# Mutating a nanobody against GPW/gp25

Target, GPW/gp25: MDRNDGQPLKGWPHVQQSIAVILMTPIGSRVMRRDFGSEVPLLIDRPMTSQVVLALYAAVADALARWEPRFRLVGVQMAQPTASGAITIRVRGEYQGDIVDTDVEMT

Starting nanobody, numbered sequentially along the chain: QVQLQESGGGLVQAGGSLRLSCVASGRTFSLDITVWFRQAPGKERKFVAAINDDDTLYAESVKGRFTISRDNAKNTVHLQMNSLKPEDTAVYYCHSYSERTYRDYWGKGTQVTVSS

Nothing here was measured; all structures and effects on binding are computed predictions.

## Variant 1

The first mutations were N52R, D55E, L57N and D104Y. The predicted outcome was a large loss of affinity.

Originally, binder N52 and D55 in CDR2 hydrogen-bonded to target S50, while binder L57 rested on target L54 and A55. In CDR3, D104 formed a salt bridge with target R72. The variant could not be placed reliably, leaving the cause unclear, and the starting sequence remained the working design.

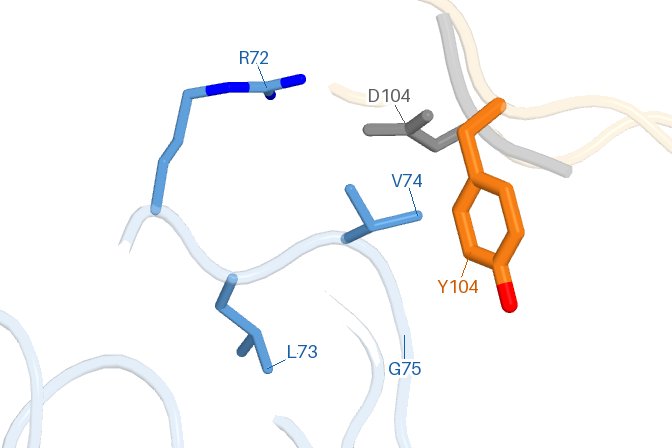
D104Y overlaid on the earlier pose, with the old side chain gray, the new one orange, and target R72 to G75 blue. These views use one predicted model apiece and draw its polar contacts as dashes; a bond that most other predictions lack is treated as absent in the text.

## Variant 2

For predicted binding, Y102I put the nanobody on par with the working design.

The tyrosine had lain against target Q77 and R92, whereas isoleucine reached only R92. Binder E44 also gained a salt bridge to target R66, possibly offsetting the smaller footprint. The mutation was not kept.

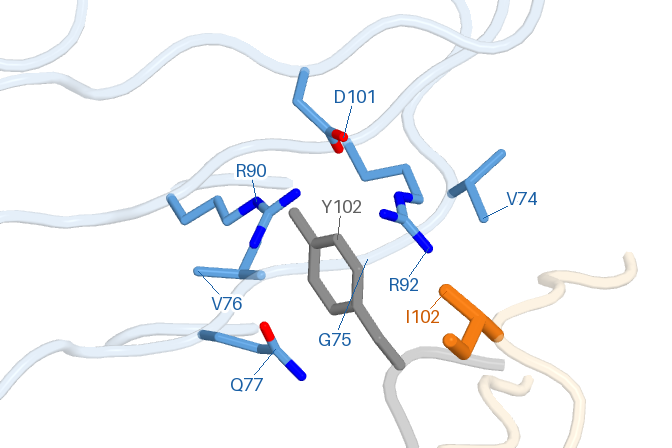
Y102I beside target Q77, R90 and R92.

## Variant 3

Introducing N52L, D54G, Y97R and Y102R left predicted affinity about the same.

Binder L52 traded a hydrogen bond for packing across target S50, V53 and L54, while binder G54 lost steady contact. Binder R97 kept the hydrogen bond to target V76's backbone but left target Y57, and binder R102 only grazed target Q77. The pose shifted, taking binder F37 off target A61 and bringing binder W106 onto target V74. Gains and losses may have cancelled, and nothing was carried forward.

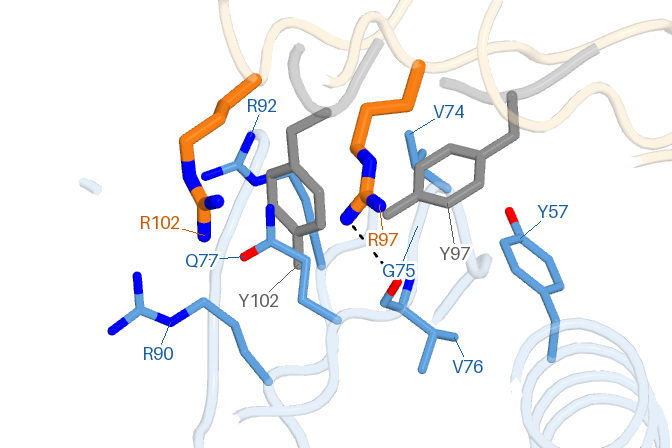
Y97R and Y102R near target Y57, V76 and Q77.

## Variant 4

Next came A50P, D55L, L57I and Y102K. The prediction was a large drop in affinity.

No dependable pose emerged. Leucine could not reproduce binder D55's side-chain hydrogen bond to target S50, and proline may have distorted CDR2, but neither was tested alone. The set was discarded.

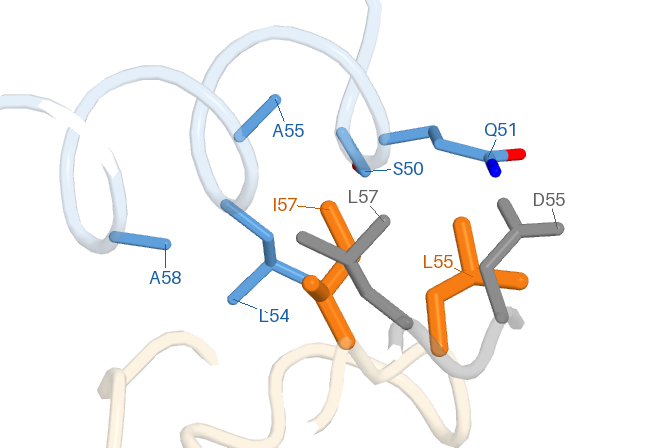
D55L and L57I near target S50, Q51, L54 and A55.

## Variant 5

With N52R, D55E, Y102D and D104E, the nanobody was expected to bind less well than the working design.

Both hydrogen-bond partners of target S50 grew longer, and the ring against target Q77 and R92 disappeared. Extra negative charge near the target's arginines apparently did not compensate, though the pose was too uncertain to show why. The working design stayed unchanged.

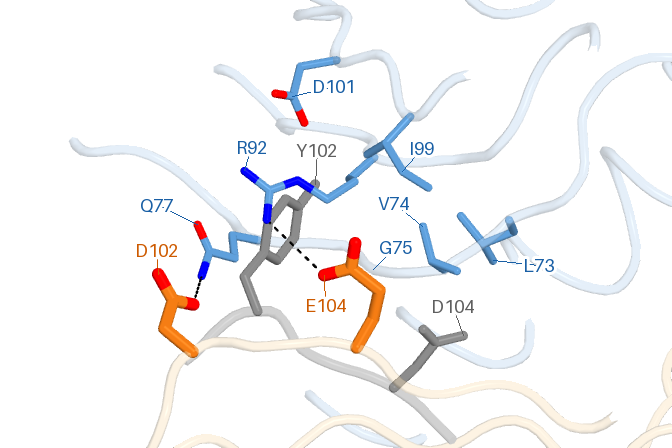
Y102D and D104E near target V74, Q77 and R92.

## Variant 6

Introducing Y102F increased predicted affinity.

Where tyrosine had contacted target Q77 and R92, phenylalanine also reached target G75, V76 and R90. Removing the hydroxyl, which is costly to bury without a partner, probably let the ring settle more snugly against these strands. This became the working design.

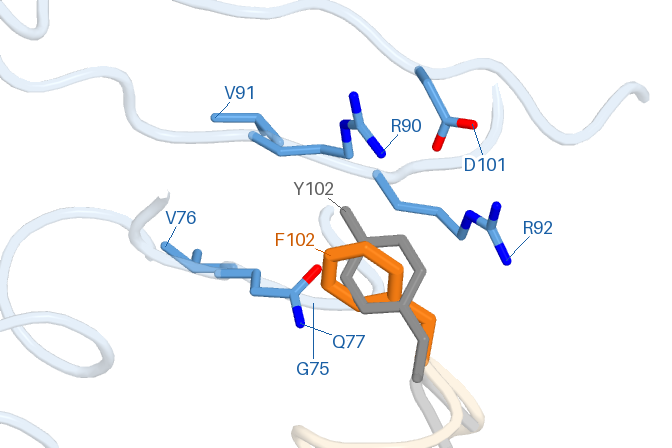
Y102F among target G75, V76, Q77, R90 and R92.

## Variant 7

This variant combined N52I, T56M, Y97W and F102A. Predicted affinity fell sharply.

Alanine removed binder F102's broadly packed ring, and isoleucine could not supply binder N52's hydrogen bond to target S50. Tryptophan also changed the group facing target V76's backbone. Any of these could have mattered, but no trustworthy pose resulted. None was kept.

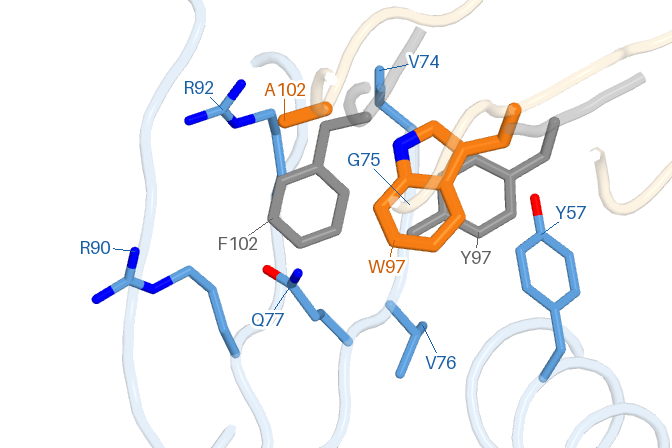
Y97W and F102A near target Y57, V76, Q77 and R92.

## Variant 8

In modelled binding, D104I made the nanobody far inferior to the working design.

The aspartate had paired with target R72 and leaned on target V74. Isoleucine removed the charge, but it also put a bulky, β-branched group beside the target strand, where it may simply not have fitted. Without a reliable pose, that remained an inference. The mutation was dropped.

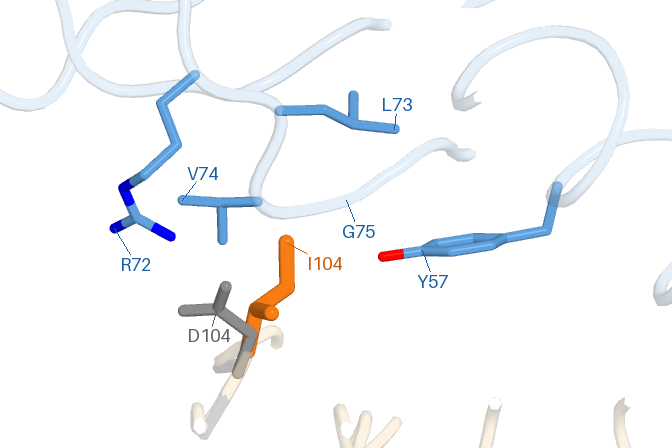
D104I overlaid on the earlier pose, near target R72, L73 and V74.

## Variant 9

Introducing L57Q, Y97R and D104E greatly decreased predicted affinity.

Binder L57 and Y97 had covered target L54 and Y57, respectively, and flexible polar replacements plausibly suited that hydrophobic surface poorly. Binder E104 kept its charge but added length. The complex was too uncertain to separate these effects, and the variant was set aside.

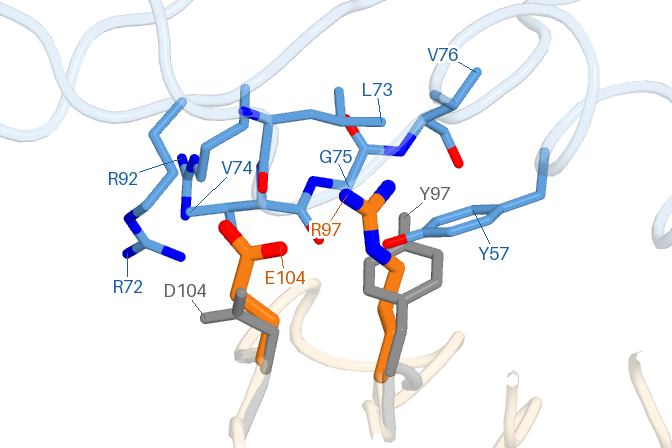
Y97R and D104E overlaid on the earlier pose, near target Y57, R72 and V76.

## Variant 10

The only mutation was T34V. The predicted outcome was a loss of affinity.

Neither side chain touched the target consistently, so contacts did not explain the result. An indirect effect on neighbouring binder I33 and V35, which met target L54 and Y57, was possible. Threonine stayed.

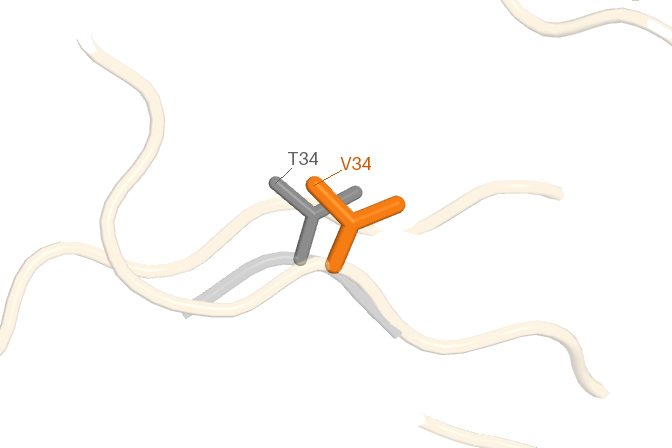
T34V, with no target residue close enough to draw.

## Variant 11

Together, I51T, D54H and F102Y left predicted binding far weaker than the working design's.

Binder I51 and D54 had only brushed the target, whereas F102Y undid an earlier gain. That reversal probably contributed, but tyrosine had previously allowed a defined pose and this variant had none, so the CDR2 mutations may have hurt too. All were discarded.

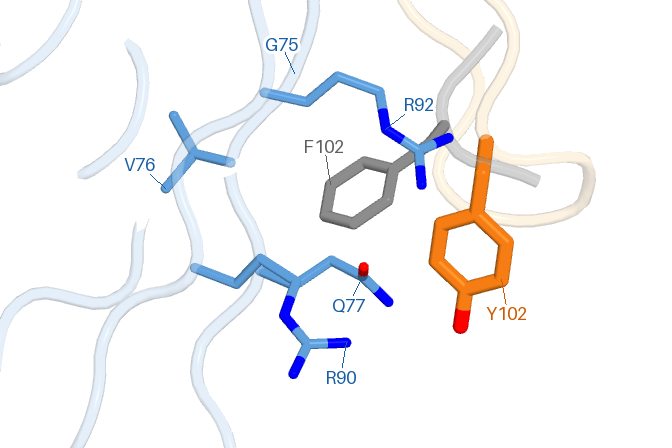
F102Y near target G75, V76, Q77, R90 and R92.

## Variant 12

Introducing L31S, R103Y and D104A raised predicted affinity.

Binder R103 had made no steady contact, but tyrosine there lay against target V74 and I99. Binder A104 gave up the salt bridge to target R72 and formed a backbone-to-backbone hydrogen bond with target V74, suggesting that a small side chain let the chains draw closer. Binder F102 added a backbone hydrogen bond to target R92, and binder F47 and A50 gained packing on target D62 and L54, respectively.

Binder position 31 stayed off the interface, so the CDR3 pair seemed the likelier cause, although no mutation was isolated. All three entered the working design.

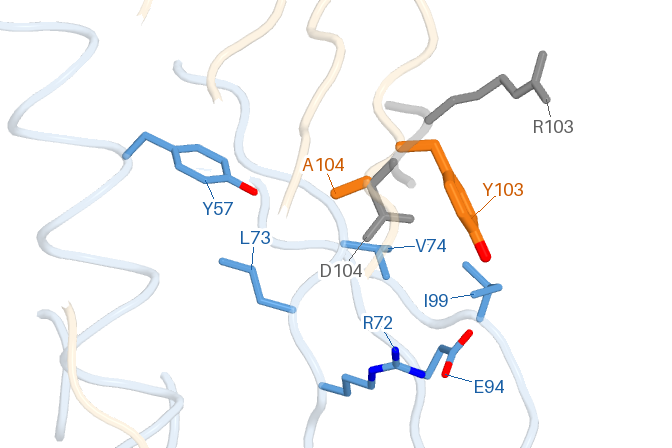
D104A and R103Y near target R72, V74 and I99.

## Variant 13

The mutations here were D54F, S98D, E99Q and T101I. The prediction was a gain of affinity.

Binder F54 rested against target S50, which the aspartate had only skimmed. Binder position 98 still lacked steady contact, while positions 99 and 101 still just grazed target Q77 and R92. The new packing may have helped, but the contacts explained little. All four were carried forward.

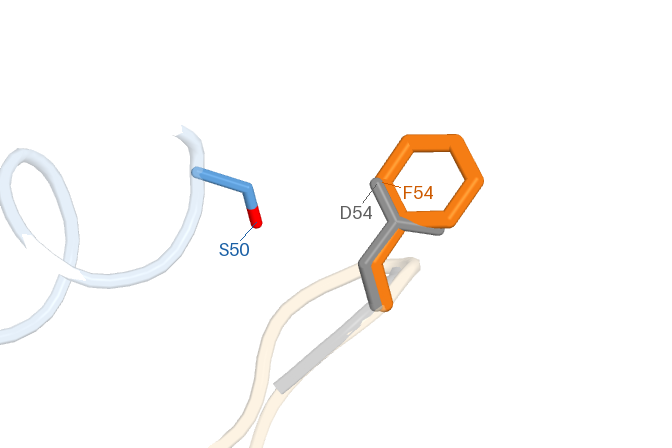
D54F beside target S50.

## Variant 14

For predicted binding, F54S, Y103R and A104D put the nanobody far below the working design.

Binder S54 hydrogen-bonded to target S50, but binder R103 lost the packing on target V74. Binder D104 lost the backbone bond to that valine without recovering its salt bridge, and binder W106 let go of target R72 and L73. The end of CDR3 seemed to have loosened from the strand. The variant was not kept.

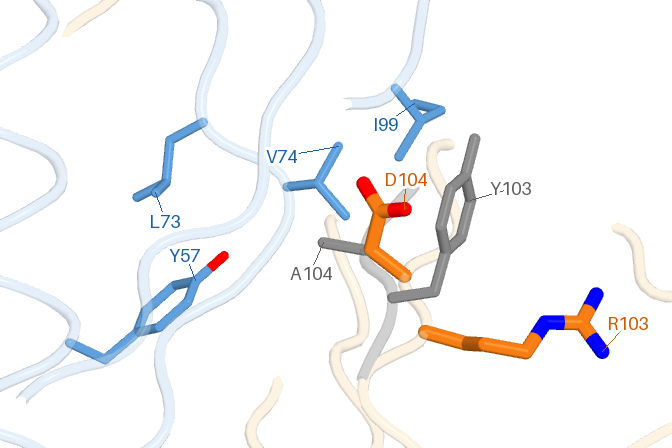
A104D and Y103R near target L73, V74 and I99.

## Variant 15

Introducing D55E, Y97W and A104G sharply reduced predicted affinity.

Binder E55 still touched target Q51 but lost the aspartate's hydrogen bonds to target S50 and Q51, and binder N52 lost its bond to S50 too. Binder W97 kept its packing without the hydrogen bond to target V76. Binder G104 retained the backbone bond to target V74 but had no methyl to pack there. These losses plausibly added up, and the set was dropped.

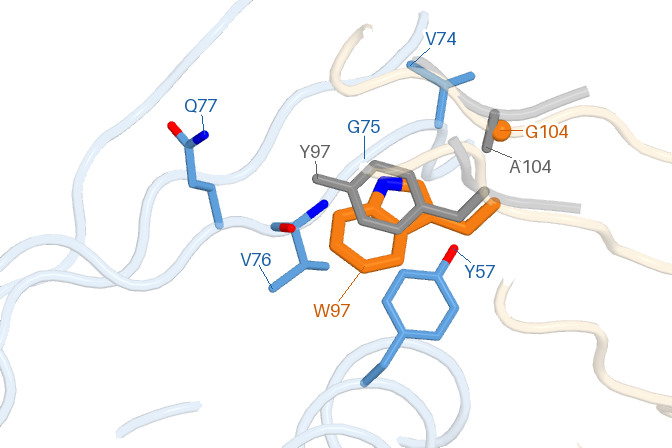
Y97W and A104G near target Y57, V74 and V76.

## Variant 16

A104S was tried alone. The predicted outcome was essentially no change in affinity.

Serine preserved alanine's contacts with target V74 and added a hydrogen bond to its backbone, while binder W106 lost one to target L73. Serine was apparently small enough to fit, but alanine stayed in the working design.

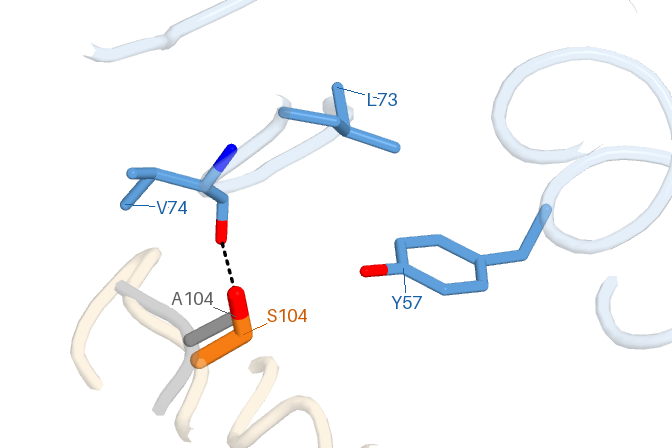
A104S near target Y57, L73 and V74.

## Variant 17

With T34V, F54S, I101T and Y103R, the nanobody was expected to bind more weakly than the working design.

Binder R103 scarcely reached target V74, binder T101 had no steady contact, and binder F102 slipped off target G75, V76 and R90. Binder S54's hydrogen bond to target S50 and binder F37's new contact with target D62 apparently did not compensate. T34V, unfavourable alone, may also have contributed. None was adopted.

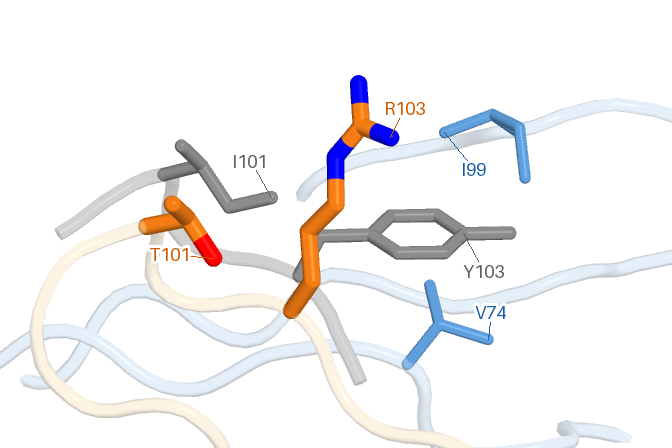
Y103R and I101T near target V74 and I99.

## The final design and what the target wants

Variant 13 was the best overall, with predicted binding far stronger than the start's. It carried L31S, D54F, S98D, E99Q, T101I, Y102F, R103Y and D104A.

Final sequence: QVQLQESGGGLVQAGGSLRLSCVASGRTFSSDITVWFRQAPGKERKFVAAINDFDTLYAESVKGRFTISRDNAKNTVHLQMNSLKPEDTAVYYCHSYDQRIFYAYWGKGTQVTVSS

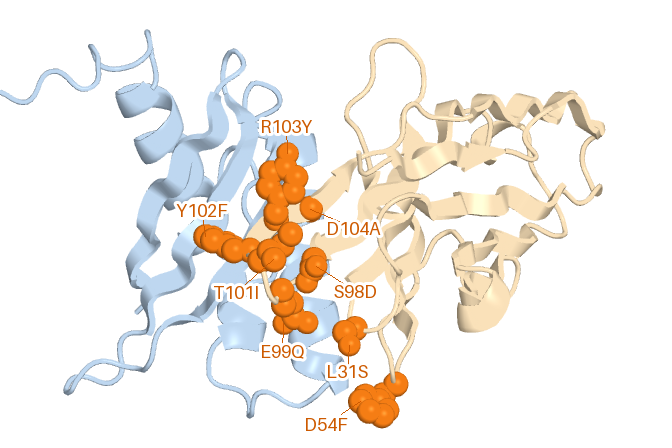
The final complex, with the target pale blue, the binder pale orange, and side chains that differ from the start as orange spheres.

Along the target's helix, the predictions favoured hydrophobic cover for L54, Y57, A58 and A61, supplied by binder I33, V35, F37, F47 and L57. Polar contacts completed that face: short binder N52 and D55 bonded to target S50, binder H95 to target Y57, and binder E44 to target R66.

Along the strands, they favoured CDR3 aromatics: binder Y97 bonding to target V76's backbone, binder F102 spanning the patch around target Q77 and R92, and binder Y103 on target V74. Binder position 104 did best with alanine or serine, which allowed backbone pairing with target V74, while binder W106 rested on target R72.

The predictions argued directly against binder I104 and V34. Variants that lengthened binder D55, replaced L57 or put tryptophan at 97 also fared poorly, though only in combinations, so those warnings are less certain.